# Building a binder against a Bet v I-like protein from Spirodela intermedia

The target is the Bet v I/Major latex protein domain-containing protein from Spirodela intermedia.

Target sequence: MGKKGKMEVEVEVKSSAERFWSAIAESTELFPKALPQQFKSIRTLEGDGKSPGSLRLIQYAPGTPVVTFTKERIETMDEAGKTVSYSVVGGEMASFYSTFKATLRVAAAKKDDEEEEGALVTWAVEYEEKAPHEALDPALFTHAAAQTFRELDAYLLKN

Starting binder sequence: GVRIRFTDDDGNIVYSADDGEYSPDSDNYLEKKFKELMAQVKHYKRLVKVSPSKEYRRIFRLVKRRARYFIRIVAPKSGLRKRFLKQYRRVLRQ

The predicted pose of the binder on its target:
Amino acid sequence: MGKKGKMEVEVEVKSSAERFWSAIAESTELFPKALPQQFKSIRTLEGDGKSPGSLRLIQYAPGTPVVTFTKERIETMDEAGKTVSYSVVGGEMASFYSTFKATLRVAAAKKDDEEEEGALVTWAVEYEEKAPHEALDPALFTHAAAQTFRELDAYLLKN
Amino acid sequence: GVRIRFTDDDGNIVYSADDGEYSPDSDNYLEKKFKELMAQVKHYKRLVKVSPSKEYRRIFRLVKRRARYFIRIVAPKSGLRKRFLKQYRRVLRQ
């Protein structure tokens, strides 16, 4: 009997919602170039890599702490709402979770009175563990995700 | 800033972090999760010893890497970090 739970990460970024979302939408090509210390490669295995039903293989760079690779299936894609959801269906995580569904949303955020740009990035996960004793703590993933979003924002601000 | 929230099956917030500040309830959550992680380290350490295989060695390396990440990144308060690191080293020596 595995535990169910939810977790949420919110990251305030300085890039506009449009620019940050564009980077997410192009992550297959962008992330290994922009974040090479985290992503070795991302390849589309099935579909176009963006539409529901697409399957992607993410190979993480050596020394990343949590997993060595994942397979992600795109569940929903809402370009107008800048929201994508996906399930992790392969890699070490599939050994520890019966379900791991993430939703990533980018929304425009007004943080400063005079600043027009900025975004709030929300990464929310619903999960069910296969076995509590063998469970991998999802806190590892939320902190890793937050780091990825902060580093992506830093990249976009320089480029 | 960064805000992290975990919610259990009953809807209770069991962990929260806000730009490096943690709620008091987060210490209980972190200690529980660290205990589970040490059980995994101990389990795979034993499997590698008594039934060696490439797969068990790979998983053992992974759970050790996860333990170090948890200590360094997830539990950043110096008191918890030092205590967790001491416990981790003790598990590895057994």

The structures and the binding effects described here were all computed; none was measured.

## Helices 1 and 2 beside the target's D137 and E92

The first candidate carried F70->Y, on the binder's helix 2. F70 had packed against the target's L140 and made no polar contact. The mutation was predicted to stabilize the complex, so Y70 entered the working design. The new side chain kept its contact with L140 and added a hydrogen bond to the target's D137. A likely reason is that tyrosine kept the aromatic ring while offering a polar group to an acidic neighbor.

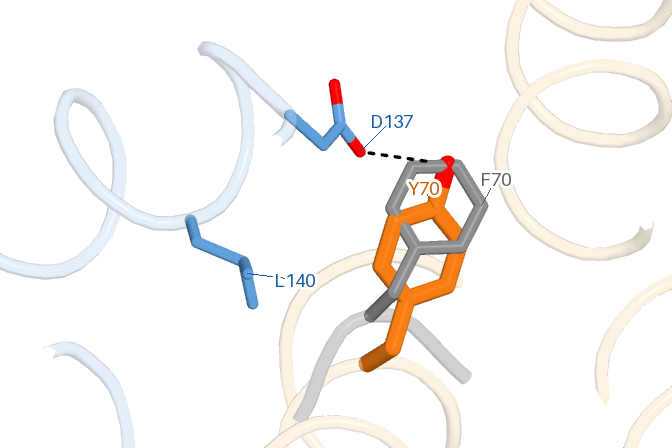
Close-up of F70->Y, with the old side chain in gray, the new one in orange and the target's D137 and L140 in blue. Dashes in these pictures mark polar contacts in a single prediction; the text goes by what most predictions agree on, which may be fewer bonds.

Next came Y29->W on helix 1. Y29 hydrogen-bonded to the same target residue, D137. The change was predicted to destabilize the complex, and Y29 stayed. W29 packed on the target's A139 instead, and the hydrogen bond to D137 was gone. Tryptophan is aromatic too, so the lost polar contact probably mattered, although two hydrogen bonds made by the binder's R66 and Y69 also disappeared.

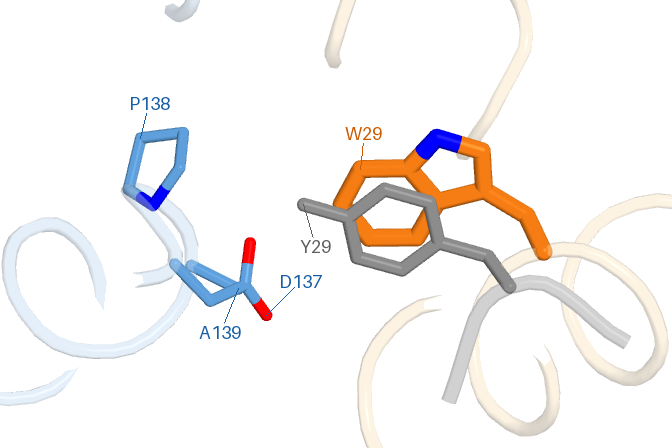
Close-up of Y29->W with the target's D137, P138 and A139.

L62->D, on helix 2, replaced a greasy side chain that only grazed the target's P65, V66 and E92. It was predicted to leave stability about where it was, and L62 was kept. D62 made no lasting contact, and the nearby salt bridge between the binder's R58 and the target's E92 was lost. The contacts do not explain why that loss cost so little.

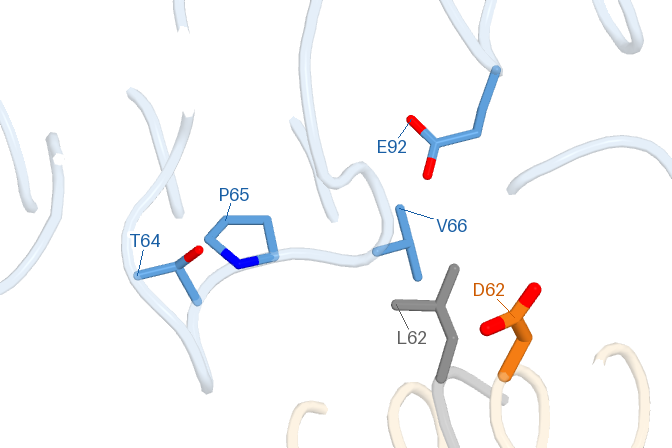
Close-up of L62->D with the target's T64, P65, V66 and E92.

## Strand 1 and the target's lysines

Two mutations then arrived together, T7->Y at the end of strand 1 and D9->E in the loop that follows. T7 had paired with the target's K6 through backbone hydrogen bonding alone, while D9 packed on the target's K4. The pair was predicted to stabilize the complex, and both changes joined the working design. Y7 kept the backbone pairing and also laid its side chain on K6; E9 still packed on K4 and hydrogen-bonded to its backbone. The larger residue at 7 probably covered more of the target, but the two contributions were not separated.

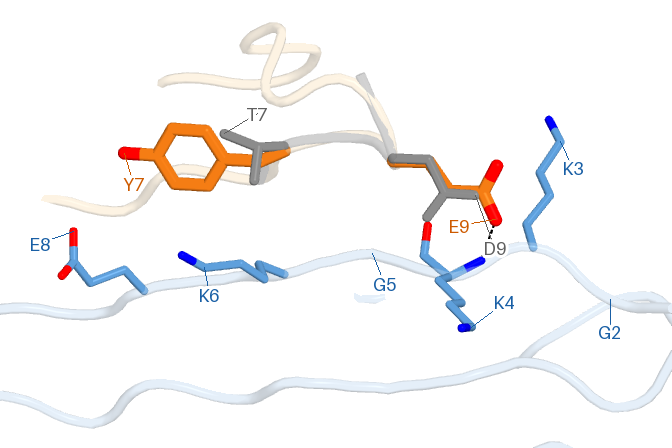
Close-up of T7->Y and D9->E with the target's G2, K3, K4, G5, K6 and E8.

F6->Y was tried one position earlier on the strand. F6 sat among the target's M7, P138, A139 and T142. This candidate was predicted to destabilize the complex, so F6 remained. Y6 touched the same four residues and even gained hydrogen bonds to T142 and to the backbone of A139. Perhaps the added hydroxyl was poorly suited to a largely nonpolar site, at a cost the new hydrogen bonds did not repay.

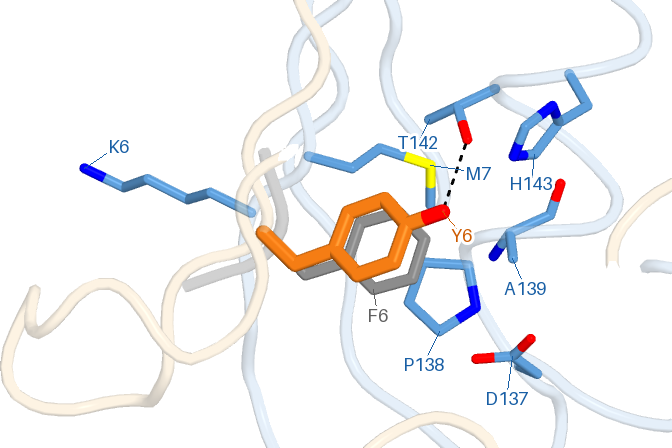
Close-up of F6->Y with the target's K6, M7, D137, P138, A139, T142 and H143.

## Two tyrosines, Y15 and Y29

Y15->Q changed a strand 2 residue that hydrogen-bonded to the target's H143. It was predicted to destabilize the complex strongly, and Y15 was retained. The model could not place Q15 reliably, so its contacts say little about the cause. Glutamine is polar but lacks an aromatic ring, which hints that polarity alone was not enough here.

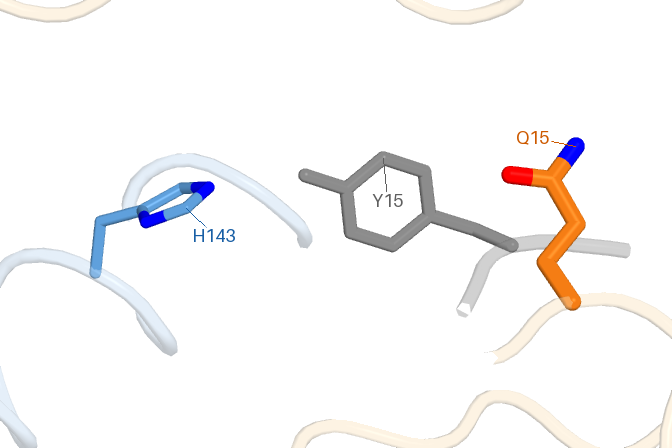
Close-up of Y15->Q with the target's H143.

The next candidate returned to helix 1 with Y29->M, again removing the side chain that hydrogen-bonded to the target's D137. The predicted effect was a large destabilization, and Y29 stayed in place. M29 had no dependable position in the model either. Methionine offers neither an aromatic ring nor a hydroxyl, which may be why it was predicted to fare worse than tryptophan had.

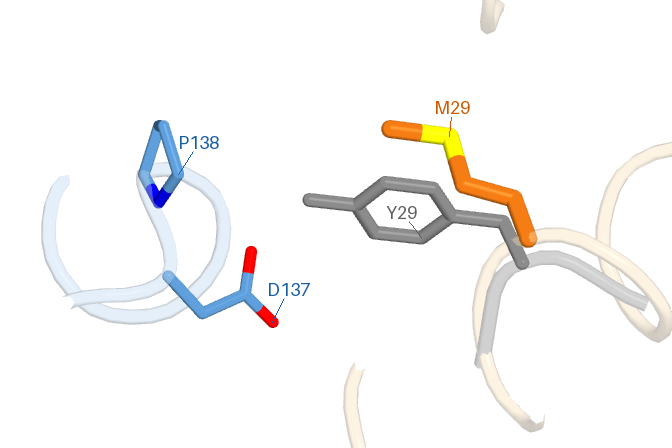
Close-up of Y29->M with the target's D137 and P138.

## The arginines of helix 2

R58->Q and R65->E were tested as a pair. R58 formed a salt bridge with the target's E92; R65 packed on the target's G63 and hydrogen-bonded to the backbone of T64. Together they were predicted to make little difference to stability, and both arginines were kept. Q58 held no steady contact, while E65 packed on the target's P65. The contacts do not show whether both changes were neutral or one offset the other.

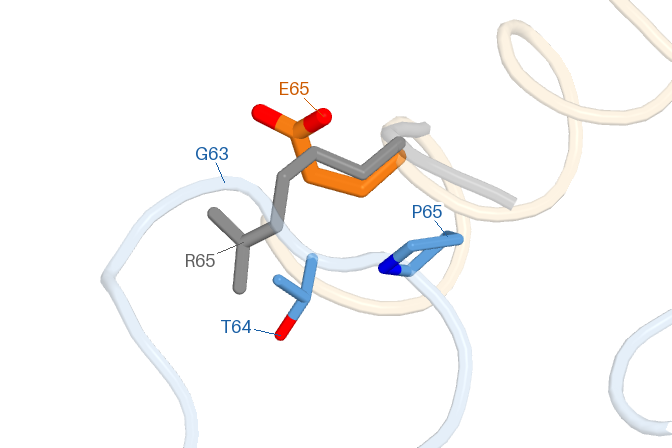
Close-up of R65->E with the target's G63, T64 and P65.

R66->L altered the neighboring arginine, which hydrogen-bonded to the backbone of the target's P65 and V66 and packed on P65 and L140. The mutation was predicted to destabilize the complex strongly, so R66 was kept. L66 found nonpolar company in the target's V66, L136 and L140, but it could not replace the hydrogen bonds. Their loss is the likeliest reason, though the binder's Y15 also let go of the target's H143.

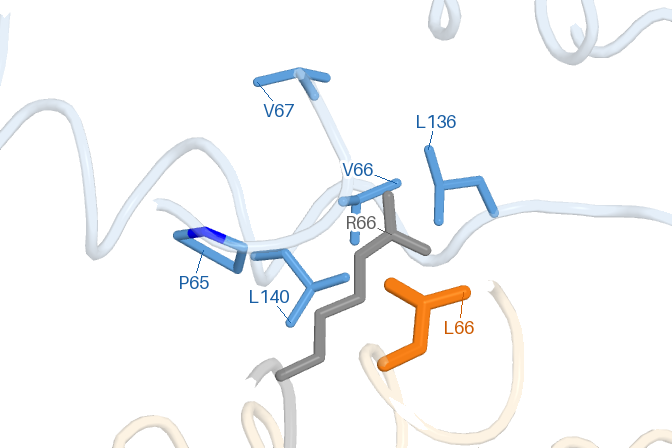
Close-up of R66->L with the target's P65, V66, V67, L136 and L140.

## The loop after strand 1, and helix 2 again

D8->L replaced a loop residue that came only marginally close to the target's K4. It was predicted to destabilize the complex, and D8 stayed. L8 made no lasting contact, and R65 and R66 lost hydrogen bonds to the backbone of the target's T64 and P65. Removing a negative charge near a lysine-rich stretch may have contributed.

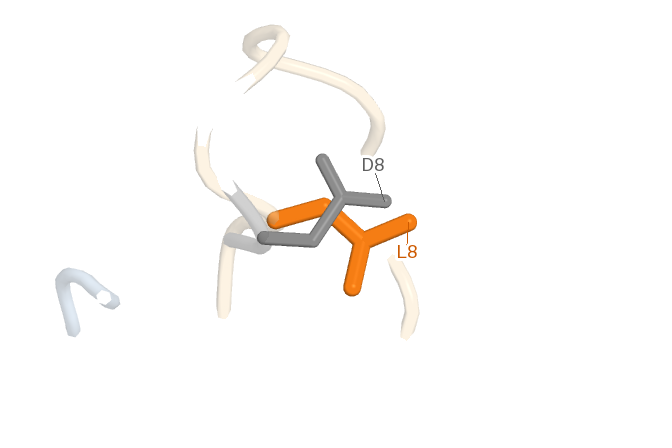
Close-up of D8->L, with no target residue near enough to be drawn.

R65->N and R66->Y came next, changing both adjacent arginines and their contacts with the target's 63 to 66 loop and L140. The combination was predicted to destabilize the complex, and neither change was adopted. N65 just reached the target's P65, while Y66 packed on V66, L136 and L140. As with leucine at 66, nonpolar contact came without the arginine's hydrogen bonds, although the share due to N65 is unknown.

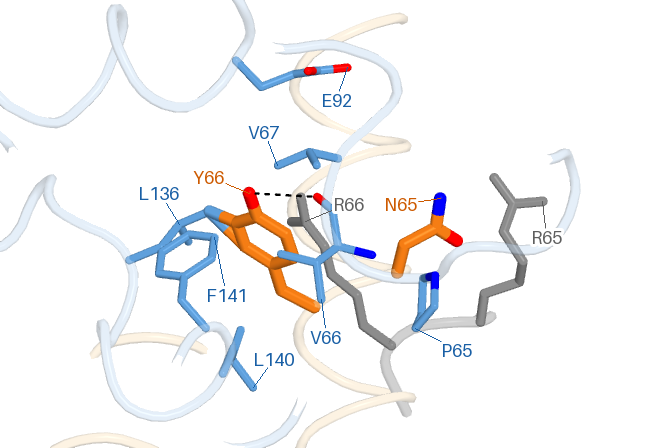
Close-up of R65->N and R66->Y with the target's P65, V66, V67, E92, L136, L140 and F141.

## Position 6 on the strand and position 29 on the helix

F6->I revisited the strand residue that packed on the target's M7, P138, A139 and T142. It was predicted to stabilize the complex, and I6 became part of the working design. I6 itself touched only P138 and A139, but elsewhere Y7 gained a hydrogen bond to the target's E8 and R66 a salt bridge with E92. A smaller, wholly nonpolar side chain may have suited this site better than an aromatic one.

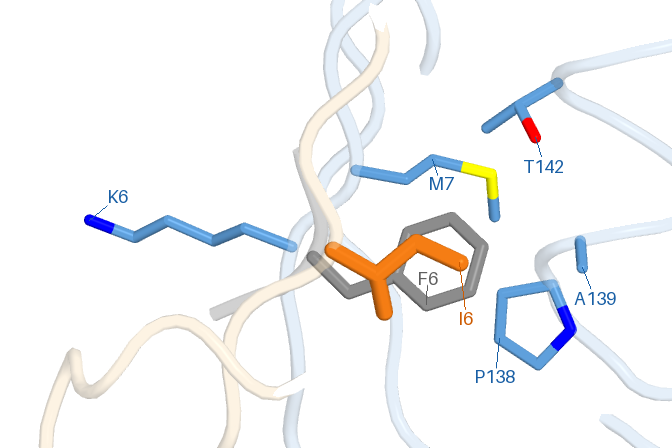
Close-up of F6->I with the target's K6, M7, P138, A139 and T142.

The following candidate combined I6->Y with Y29->M. I6 packed on the target's P138 and A139, and Y29 both packed on and hydrogen-bonded to D137. The pair was predicted to destabilize the complex strongly, and the working design was unchanged. Y6 again gained hydrogen bonds to T142 and the backbone of A139, whereas M29 held no steady contact. Both substitutions had been unfavorable in earlier predictions, which fits this result without dividing the blame.

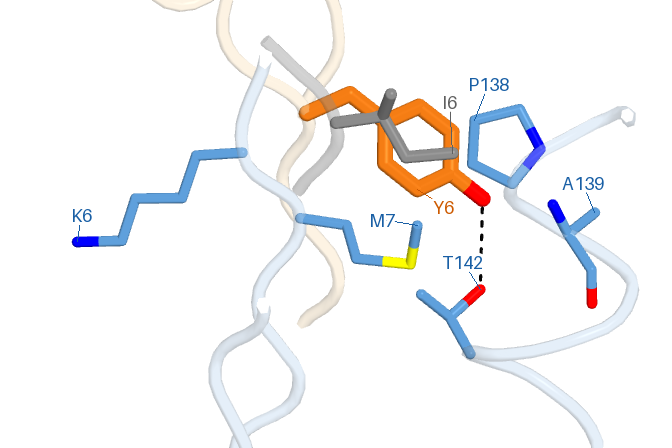
Close-up of I6->Y with the target's K6, M7, P138, A139 and T142.

Y29->R then put a positive charge where Y29 had packed on and hydrogen-bonded to the target's D137. This was predicted to destabilize the complex, again by a large margin, and Y29 was kept. R29 did form a salt bridge with D137, yet R66 lost its own with E92 and Y69 its hydrogen bond to Q147. Charge pairing apparently did not make up for the missing aromatic ring.

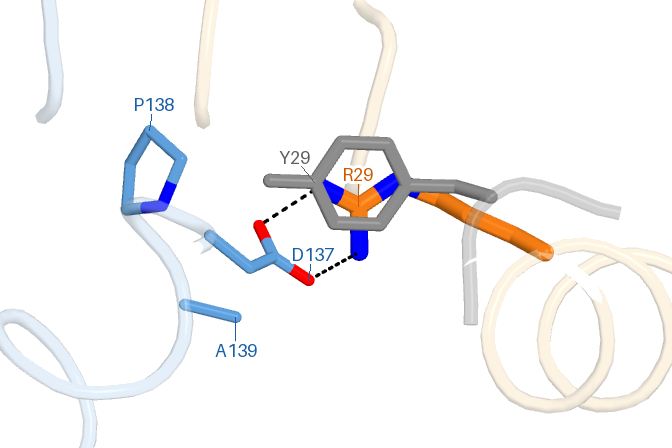
Close-up of Y29->R with the target's D137, P138 and A139.

## Around D137 and H143

K33->H on helix 1 was paired with Y69->F on helix 2. K33 packed on the target's D137. Y69 packed on P65 and H143 and hydrogen-bonded to Q147 and the backbone of A144. Together the changes were predicted to stabilize the complex, and both were carried forward. H33 still packed on D137; F69 gave up the hydrogen bonds but packed on P65, L140, H143 and A144. That broader nonpolar contact may have helped, though H33 could equally have been responsible.

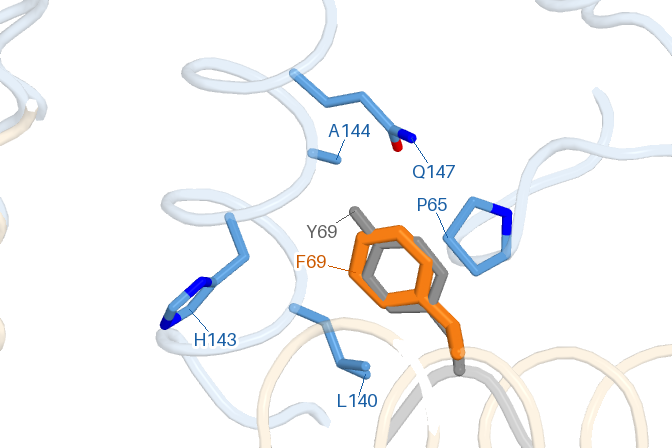
Close-up of Y69->F with the target's P65, L140, H143, A144 and Q147.

Q40->E and V74->L were also tried as a pair. Q40, on helix 1, had no steady target contact, while V74, on helix 2, packed on the target's H143. The candidate was predicted to destabilize the complex, so neither mutation was kept. E40 remained without a contact, and L74 actually added A139 to its contact with H143. The contacts therefore do not explain the result.

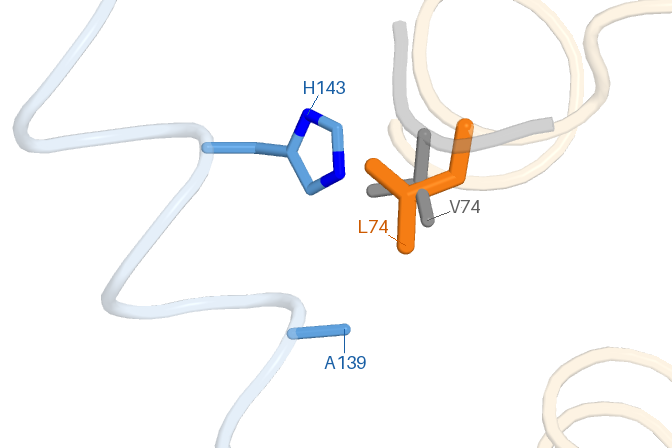
Close-up of V74->L with the target's A139 and H143.

## The resulting design

The best design overall was the one that gained H33 and F69, on top of I6, Y7, E9 and Y70. It was predicted to form a far more stable complex than the starting binder.

Final binder sequence: GVRIRIYDEDGNIVYSADDGEYSPDSDNYLEKHFKELMAQVKHYKRLVKVSPSKEYRRIFRLVKRRARFYIRIVAPKSGLRKRFLKQYRRVLRQ

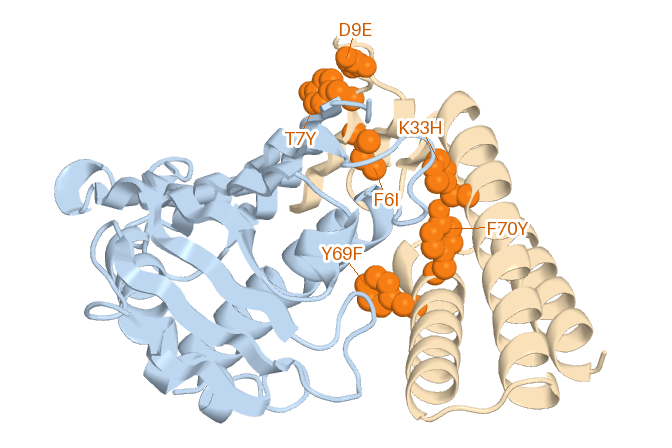
The whole final complex, with the target in pale blue, the binder in pale orange and the side chains that differ from the start as orange spheres.

## What this target wants from a binder

The predictions favored a binder whose strand 1 pairs with the target's K6 to E12 strand, with a compact nonpolar residue at position 6. There isoleucine was preferred to phenylalanine, and phenylalanine to tyrosine, even though tyrosine made more hydrogen bonds. Tyrosine at 7 and glutamate at 9 were favored as a pair near the target's lysines, and aspartate at 8 was preferred to leucine.

Near the target's D137, tyrosine was the favored choice at both 29 and 70. At 29, tryptophan, methionine and arginine were all predicted to be weaker, which suggests a need for an aromatic ring and a polar group together. Tyrosine at 15, facing the target's H143, was strongly preferred to glutamine, the only alternative tried.

Arginine at 66 was best left alone: leucine was predicted to be costly there, and tyrosine did poorly alongside a change at 65. Phenylalanine at 69 was favored only in company with histidine at 33, so credit for either remains open. Positions 58, 62 and 65 looked more forgiving, with the caveat that 58 and 65 were changed together when little was lost. Valine at 74 and glutamine at 40 were safer kept, though which of them mattered is unresolved.

The broad lesson was to avoid judging a mutation by its new contacts alone. An added hydrogen bond at 6 and a salt bridge at 29 both came with weaker predicted binding.